Nanobody substitutions against a Streptomyces STAS domain protein

The target is a STAS domain-containing protein from Streptomyces, possibly a single domain of it.

Target sequence: MDATKPIVLVIAGHLTPAEVPRFYEELYERLYGELAALPDDFGAAEVICEVGGLVRPNLAAVEVLARLRLDARRRGCRVRLRGAARELRLLLDLVGLGDMAL

Starting nanobody: QVQLVETGGGLVQPGGSLRLSCTASGFTVNDYYMNWVRQAPGKGLEWLSGIVGGSNFTSYADSVKGRFTISRDNAKNTLYLQMNSLQPDDTAVYFCARASGLVSVASDLDFEYWGQGTQVTVSS

The predicted pose of the binder on its target:
């Protein structure tokens, strides 16, 4: 992956209460794996999460995304969300994270 | 029971066009990362394109960018691949596939459900 191309994670699926732990684990695993593959001095990397396929988002999903933003920033990466539906945007605004959404 | 059924393959002249369809049952295509993959005779699998449900995000392999277009019709629960400017080396069995989990890297081939495939043959 070159320095000018963002890491793109695709998130799709029906998010039920039973799927929330799997959602967290998969999102964290994929992001961490992509970040581990970067060169040691990779600067300003951008992670874009395509979240348009996330059905019925809730505050647990927001918490997972916020935690992954924190983890990515420790590695010098910015996380942005693309395709966020109105419901997700409202939840993000509720917890002060509206700036994640593109 | 999850099923994916491809249709629309056939014989086409070089430079021609075809539109493949993939009708899904047992799940809603708009909830998943859906993909097209092909396998030319004697070759391995080649990822072509993917589309994320509920968004405009699409991605394409360099080999087909500008010639192929992925799309979806949510009312019919159907995935499409419009193929233009076909050449003999586009001859392959074309599969639609659903990603194995909730999260994928955009060009991953780790798919849990596959259709049976539809043959596309490009020759004079």
């Amino acid at each position: 992956m070159d320095a000018t191309k963002p890491i793109v994670l695709v998130i799709a699926g029906h998010l039920t209460p039973a799927e929330v732990p799997r959602f967290y684990e998969e999102l964290y695993e994929r992001l961490y794996g992509e970040l581990a593959a970067l060169p040691d001095d990779f600067g300003a990397a951008e992670v874009i999460c395509e979240v348009g396929g996330l059905v019925r988002p809730n505050l647990a999903a927001v918490e997972v995304l916020a935690r992954l933003r924190l983890d990515a920033r420790r590695r010098g990466c910015r996380v942005r969300l693309r395709g966020a539906a109105r419901e997700l945007r409202l939840l993000l605004d509720l917890v002060g994270l509206g700036d994640m959404a593109l | 029971q999850v099923q994916l059924v491809e249709t629309g393959g056939g014989l086409v002249q070089p430079g021609g066009s075809l539109r493949l369809s993939c009708t899904a049952s047992g799940f809603t295509v708009n909830d998943y990362y859906m993909n097209w993959v092909r396998q030319a005779p004697g070759k391995g699998l080649e990822w072509l394109s993917g589309i994320v449900g509920g968004s405009n995000f699409t991605s394409y392999a360099d080999s087909v960018k500008g010639r192929f277009t992925i799309s979806r019709d949510n009312a019919k629960n159907t995935l499409y691949l419009q193929m233009n400017s076909l050449q003999p080396d586009d001859t392959a069995v074309y599969f639609c596939a659903r990603a194995s989990g909730l999260v994928s890297v955009a060009s991953d081939l780790d798919f849990e459900y596959w259709g049976q495939g539809t043959q596309v043959t490009v020759s004079s």

The target site includes a strand running from Val8 to Ile11, the loop from Ala12 to Leu15, and a helical face bearing Glu19, Arg22, Phe23, Glu26, Leu27, Arg30 and Glu34. Glu50 and Gly52 lie nearby. Numbering is sequential along each chain and follows no antibody scheme. Every structure and every effect on binding here comes from computation, and none is measured.

What does S104R do, replacing a small serine in the binder's CDR3 with a long, positive arginine?

Result: The substitution is predicted to be deleterious, and the starting design remains the current lead. Neither design can be placed reliably on the target, so contacts offer no explanation.

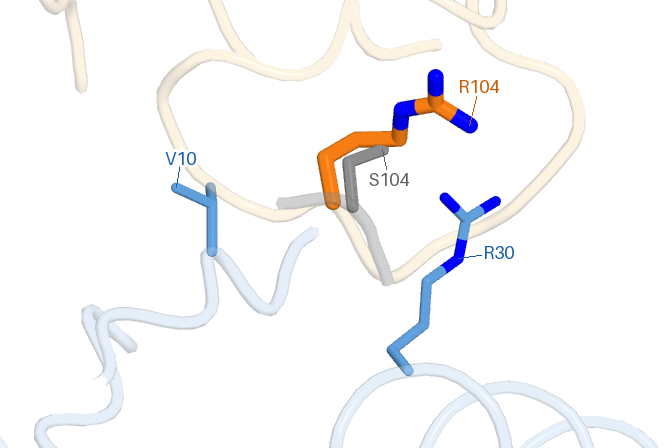
S104R beside target Val10 and Arg30, with the old side chain gray, the new one orange and target residues blue. Dashes in these pictures mark polar contacts in a single prediction; the discussion ignores those that don't recur across predictions.

How about V103I with A106D, adding a carbon at one CDR3 position and a negative charge at another?

Result: The pair is predicted to be deleterious and is dropped. The binding mode is still uncertain, and the two effects cannot be separated.

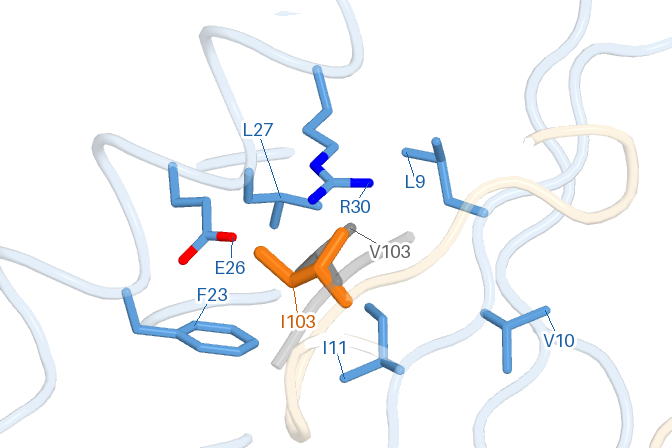
V103I with target Phe23, Glu26, Leu27 and Arg30.

What happens when L102F exchanges a CDR3 leucine for phenylalanine?

Result: This is predicted to be strongly beneficial, and the candidate becomes the current lead. Where the leucine design has no reliable placement, binder Phe102 rests against target His14, Leu15, Glu19, Arg22, Phe23 and Glu26. Its backbone hydrogen-bonds to Glu26 and to the backbone of target Ala12. Both side chains are hydrophobic, so shape is the likely difference: a broad, flat ring may fill the space between loop and helix better than a branched chain.

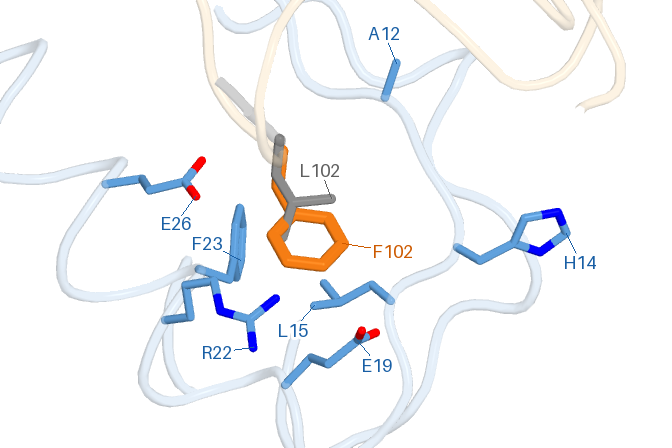
L102F among target Ala12, His14, Leu15, Glu19, Arg22, Phe23 and Glu26.

In CDR1, what follows from Y33R, which trades a ring for a charged chain?

Result: The prediction is strongly deleterious, so the binder keeps Tyr33. That tyrosine lies against target Val10, whereas the arginine candidate has no dependable pose. A flexible, charged side chain is probably a poor cover for this nonpolar spot on the strand.

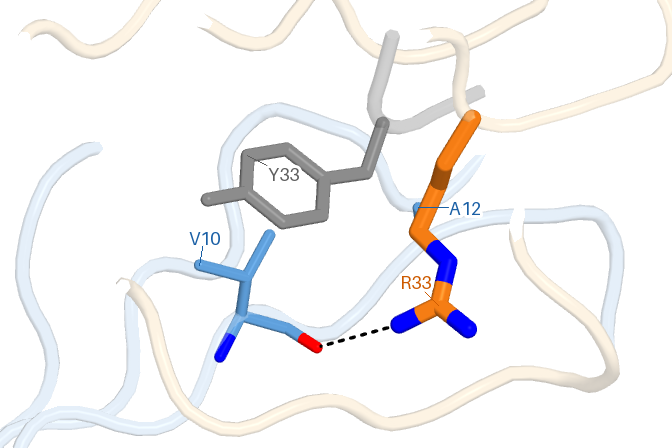
Y33R near target Val10 and Ala12.

What if G101V gives a CDR3 glycine a branched side chain?

Result: Valine is predicted to be strongly deleterious, and glycine stays. Binder Gly101 only grazes target Ala12 and Glu26, yet replacing it leaves the complex uncertain. There may be too little room for valine, or the loop may need backbone angles that glycine adopts most easily.

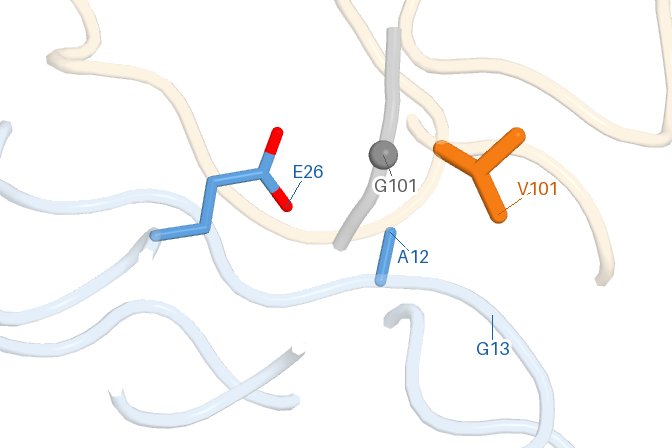
G101V beside target Ala12, Gly13 and Glu26.

How does CDR2 respond to F57S, a ring exchanged for a small hydroxyl group?

Result: It is predicted to be deleterious and is not kept. Binder Phe57 leans on target Glu50, while Ser57 hydrogen-bonds to it. Elsewhere, binder Asp31 loses its hydrogen bond and packing with target His14. The new bond apparently fails to repay these losses, perhaps because water competes for exposed polar groups.

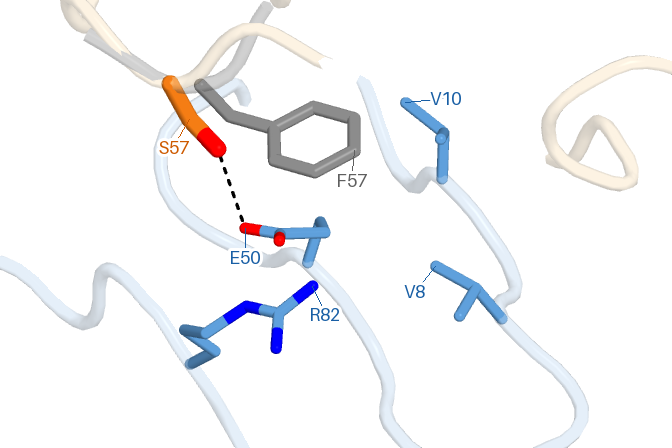
F57S with target Val8, Val10, Glu50 and Arg82.

What comes of pairing F102G with S104D, removing one CDR3 side chain and making another acidic?

Result: Together they are predicted to be strongly deleterious, and the current lead stands. In that lead, Phe102 sits between the target's loop and helix, and binder Ser104 shares a backbone hydrogen bond with target Val10. The candidate has no trustworthy placement. Losing the ring is a plausible cause, but the added charge could also matter.

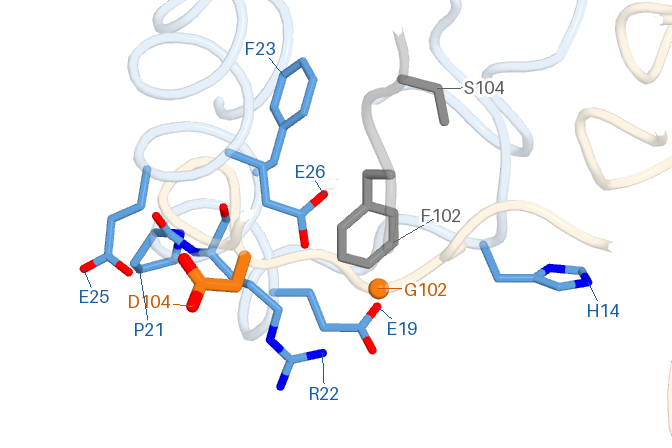
F102G and S104D laid onto the earlier design's pose, with target His14, Glu19, Arg22, Phe23 and Glu26.

And two neighboring isoleucines, from F102I and V103I?

Result: This combination is predicted to be strongly deleterious and is set aside. Next to Phe102, the current lead's Val103 nestles against target Phe23, Glu26, Leu27 and Arg30, with its backbone hydrogen-bonded to Glu26 and Arg30. With the isoleucines, no clear arrangement emerges. Hydrophobic character alone seems insufficient, although neither substitution can be singled out.

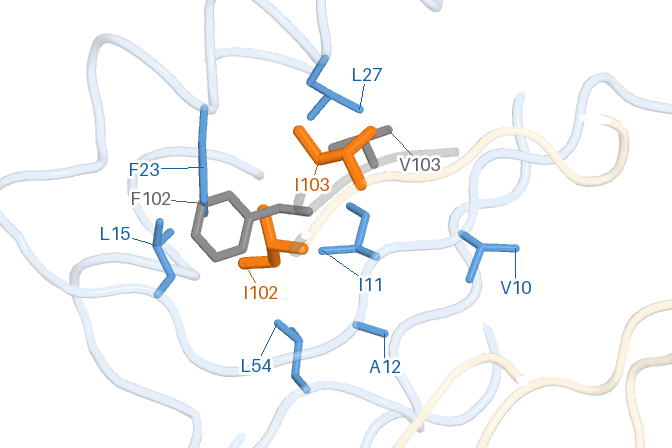
F102I and V103I with target Val10, Ile11, Ala12, Leu15, Phe23 and Leu27.

What does V103A do by itself, shortening that valine to a methyl group?

Result: A strongly deleterious effect is predicted, so valine is retained. Binder Val103 meets the target helix around Phe23 and Leu27, but with alanine the binder cannot be confidently positioned, even with Phe102 present. This suggests that the valine's branches supply packing the ring cannot replace.

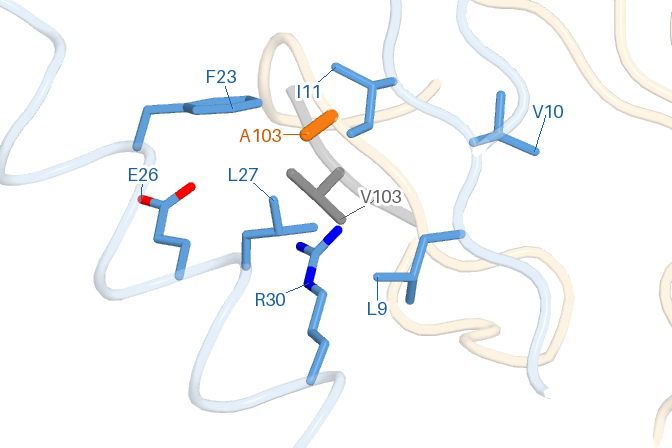
V103A with target Ile11, Phe23, Glu26, Leu27 and Arg30.

Suppose S104F puts another aromatic ring into CDR3. What then?

Result: The substitution is predicted to be strongly deleterious, and serine stays. Binder Ser104 pairs with target Val10 through the backbone, and the phenylalanine candidate has no settled pose. Taken with the earlier arginine, this hints that bulky side chains fit poorly here.

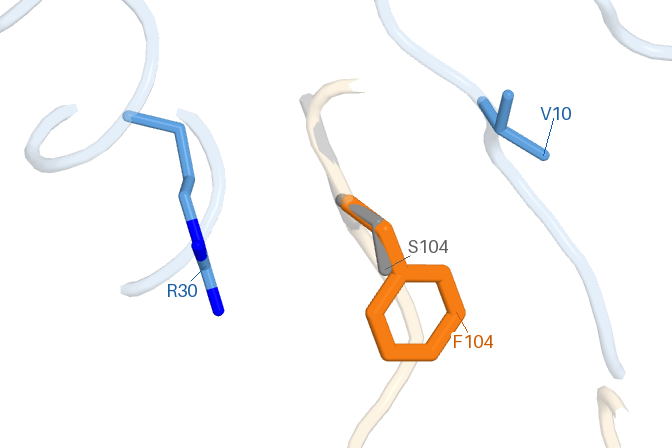
S104F beside target Val10 and Arg30.

How does the binder fare with F102P and V103I, bringing a proline into CDR3?

Result: The pair is predicted to be strongly deleterious, and neither is carried forward. The contacts of binder Phe102 and Val103 with the target's loop and helix give way to an uncertain complex. Proline lacks both an aromatic face and a backbone NH, either of which could matter, but the isoleucine's share is unknown.

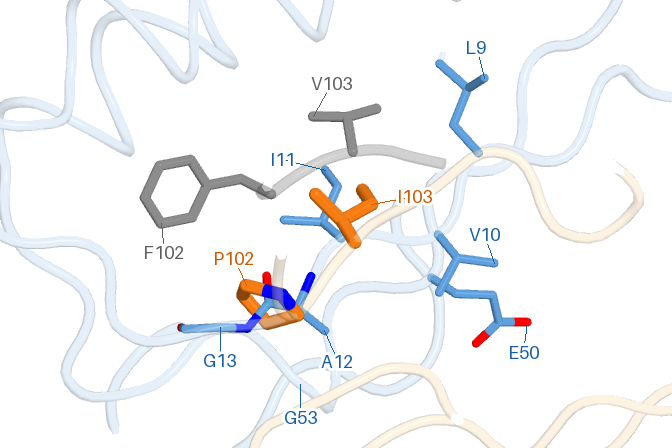
F102P and V103I laid onto the earlier design's pose, with target Leu9, Val10, Ile11, Ala12 and Gly13.

What about a larger aromatic group at this position, with F102W?

Result: Tryptophan is predicted to be about neutral, and the current lead keeps phenylalanine. Binder Trp102 preserves the backbone hydrogen bonds to target Ala12 and Glu26 and most of the packing. It also touches target Gly13, and hydrogen-bonds to the His14 backbone in place of packing against that residue. Either flat ring seems to suit the site, with no evident gain from the extra bond.

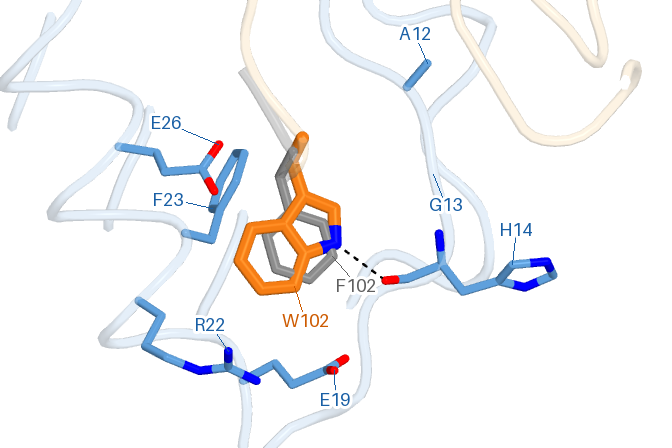
F102W among target Ala12, Gly13, His14, Glu19, Arg22, Phe23 and Glu26.

Further along CDR3, what is the effect of removing a negative charge with D108S?

Result: It is predicted to be beneficial, and Ser108 joins Phe102 in the current lead. Neither aspartate nor serine makes a lasting target contact here, so contacts do not explain the gain. Less repulsion from the target's glutamates, or a change in loop shape, is possible.

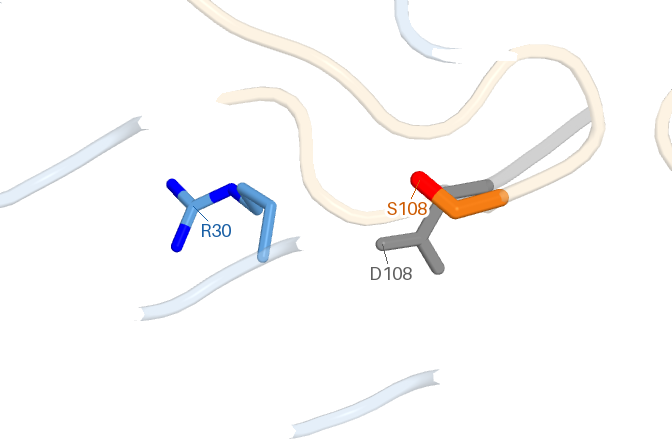
D108S with target Arg30.

What do G54E in CDR2 and S104K in CDR3 do together, adding one charge of each sign?

Result: They are predicted to be strongly deleterious and are discarded. Binder Gly54 only brushes target Gly52, while Glu54 forms a backbone hydrogen bond with it. Binder Lys104 keeps serine's backbone bond to target Val10, but binder Asp31 loses its own to target Gly13. The outcome fits a dislike of bulk at position 104, though the glutamate may contribute.

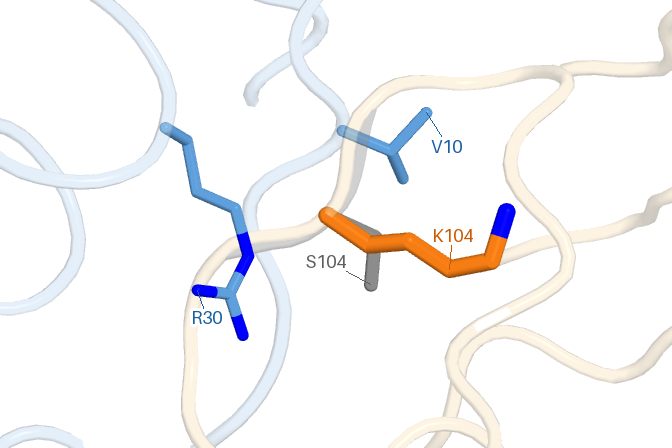
S104K beside target Val10 and Arg30.

How does S107G, allowing CDR3 more backbone freedom, compare?

Result: The prediction is roughly neutral, and the current lead is unchanged. Neither residue holds a steady contact with the target. A salt bridge from binder Asp110 to target Arg30 disappears, which suggests that this ion pair is dispensable here.

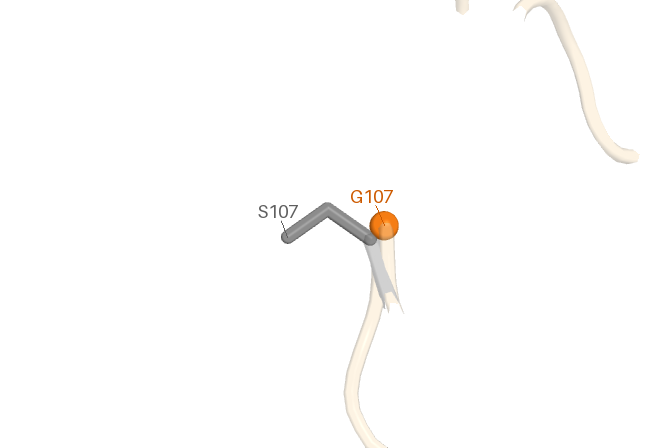
S107G, with no target residue close enough to be drawn.

What follows from Y32R in CDR1 with N56D in CDR2, again one charge of each sign?

Result: The pair is predicted to be beneficial, and both enter the current lead. Binder Tyr32 lies against target Gly13, whereas Arg32 only skims target Ala12. Binder position 56 has no persistent contact before or after. The contacts do not account for the gain, and this candidate cannot tell us which substitution supplies it.

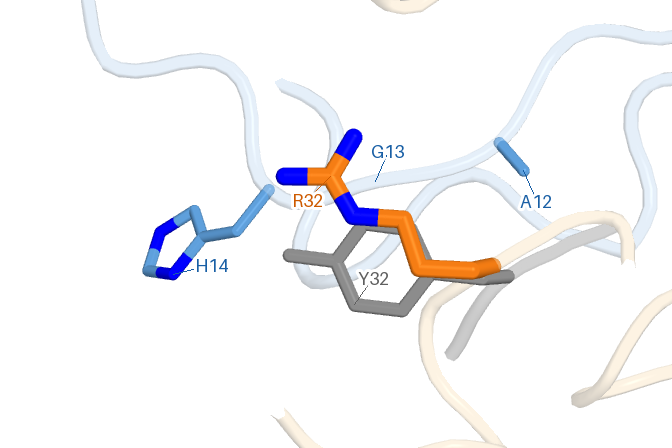
Y32R near target Ala12, Gly13 and His14.

What happens when F102S places a small polar residue in CDR3?

Result: Serine is predicted to be strongly deleterious, so phenylalanine stays. In the current lead, Phe102 contacts target Leu15, Glu19 and Phe23 and hydrogen-bonds through its backbone to Ala12 and Glu26. Ser102 bonds instead to target His14 and Glu19, and the binder shifts. Binder Tyr33 and Val52 leave target Val10, with Tyr33 moving to Ala12, while binder Phe57 moves from target Glu50 to Gly52 and Gly53. The ring therefore appears to hold the wider interface in register.

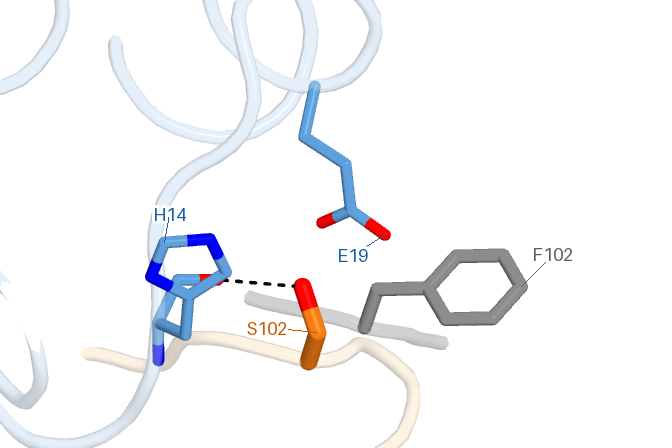
F102S with target His14 and Glu19, the old binder laid onto the new pose.

What does R32Y do, restoring the CDR1 tyrosine while binder Asp56 remains?

Result: The reversal is predicted to be deleterious, and arginine is kept. Both side chains make only glancing contact with target Ala12, so contacts leave the difference unexplained. This comparison does isolate a contribution from binder Arg32, perhaps through longer-range attraction to the acidic target. The effect of Asp56 alone remains unknown.

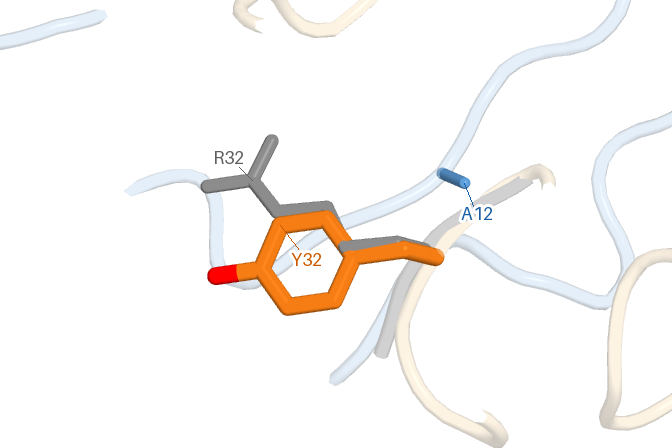
R32Y beside target Ala12.

The best design overall carries Y32R, N56D, L102F and D108S. It is predicted to bind far better than the start, and its interface is modelled with confidence.

Final sequence: QVQLVETGGGLVQPGGSLRLSCTASGFTVNDRYMNWVRQAPGKGLEWLSGIVGGSDFTSYADSVKGRFTISRDNAKNTLYLQMNSLQPDDTAVYFCARASGFVSVASSLDFEYWGQGTQVTVSS

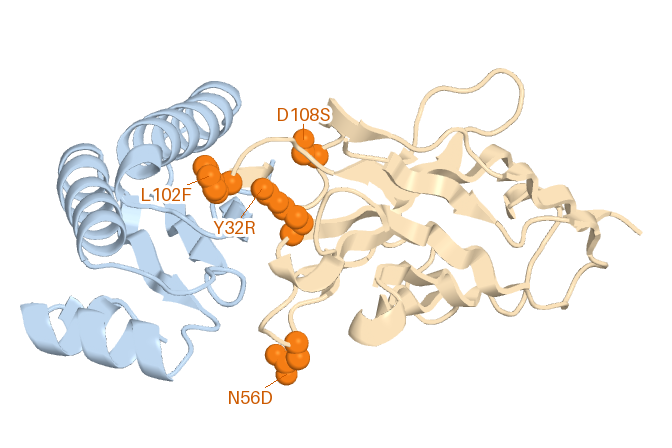
The whole final complex, with the target pale blue, the binder pale orange and side chains that differ from the start as orange spheres.

What, then, does this target want from a binder? The predictions favor an aromatic residue at binder position 102, phenylalanine or tryptophan, against target Leu15, Glu19 and Phe23. They favor glycine before it, valine after it on the helix, and a small serine at 104. In the final model, the backbones of binder residues 102, 104 and 106 pair with target Ala12, Val10 and Val8, much like an added strand, while binder Val105 meets target Arg30 and Glu34.

Around that core, the predictions favor rings at binder Tyr33 and Phe57, which between them cover target Val8, Val10 and Glu50. They also prefer arginine at binder position 32 and serine over aspartate at 108, for reasons the contacts do not reveal. They argue against a nonaromatic residue at 102, shrinking 103, adding bulk at 101 or 104, and giving up aromatic packing in exchange for a hydrogen bond.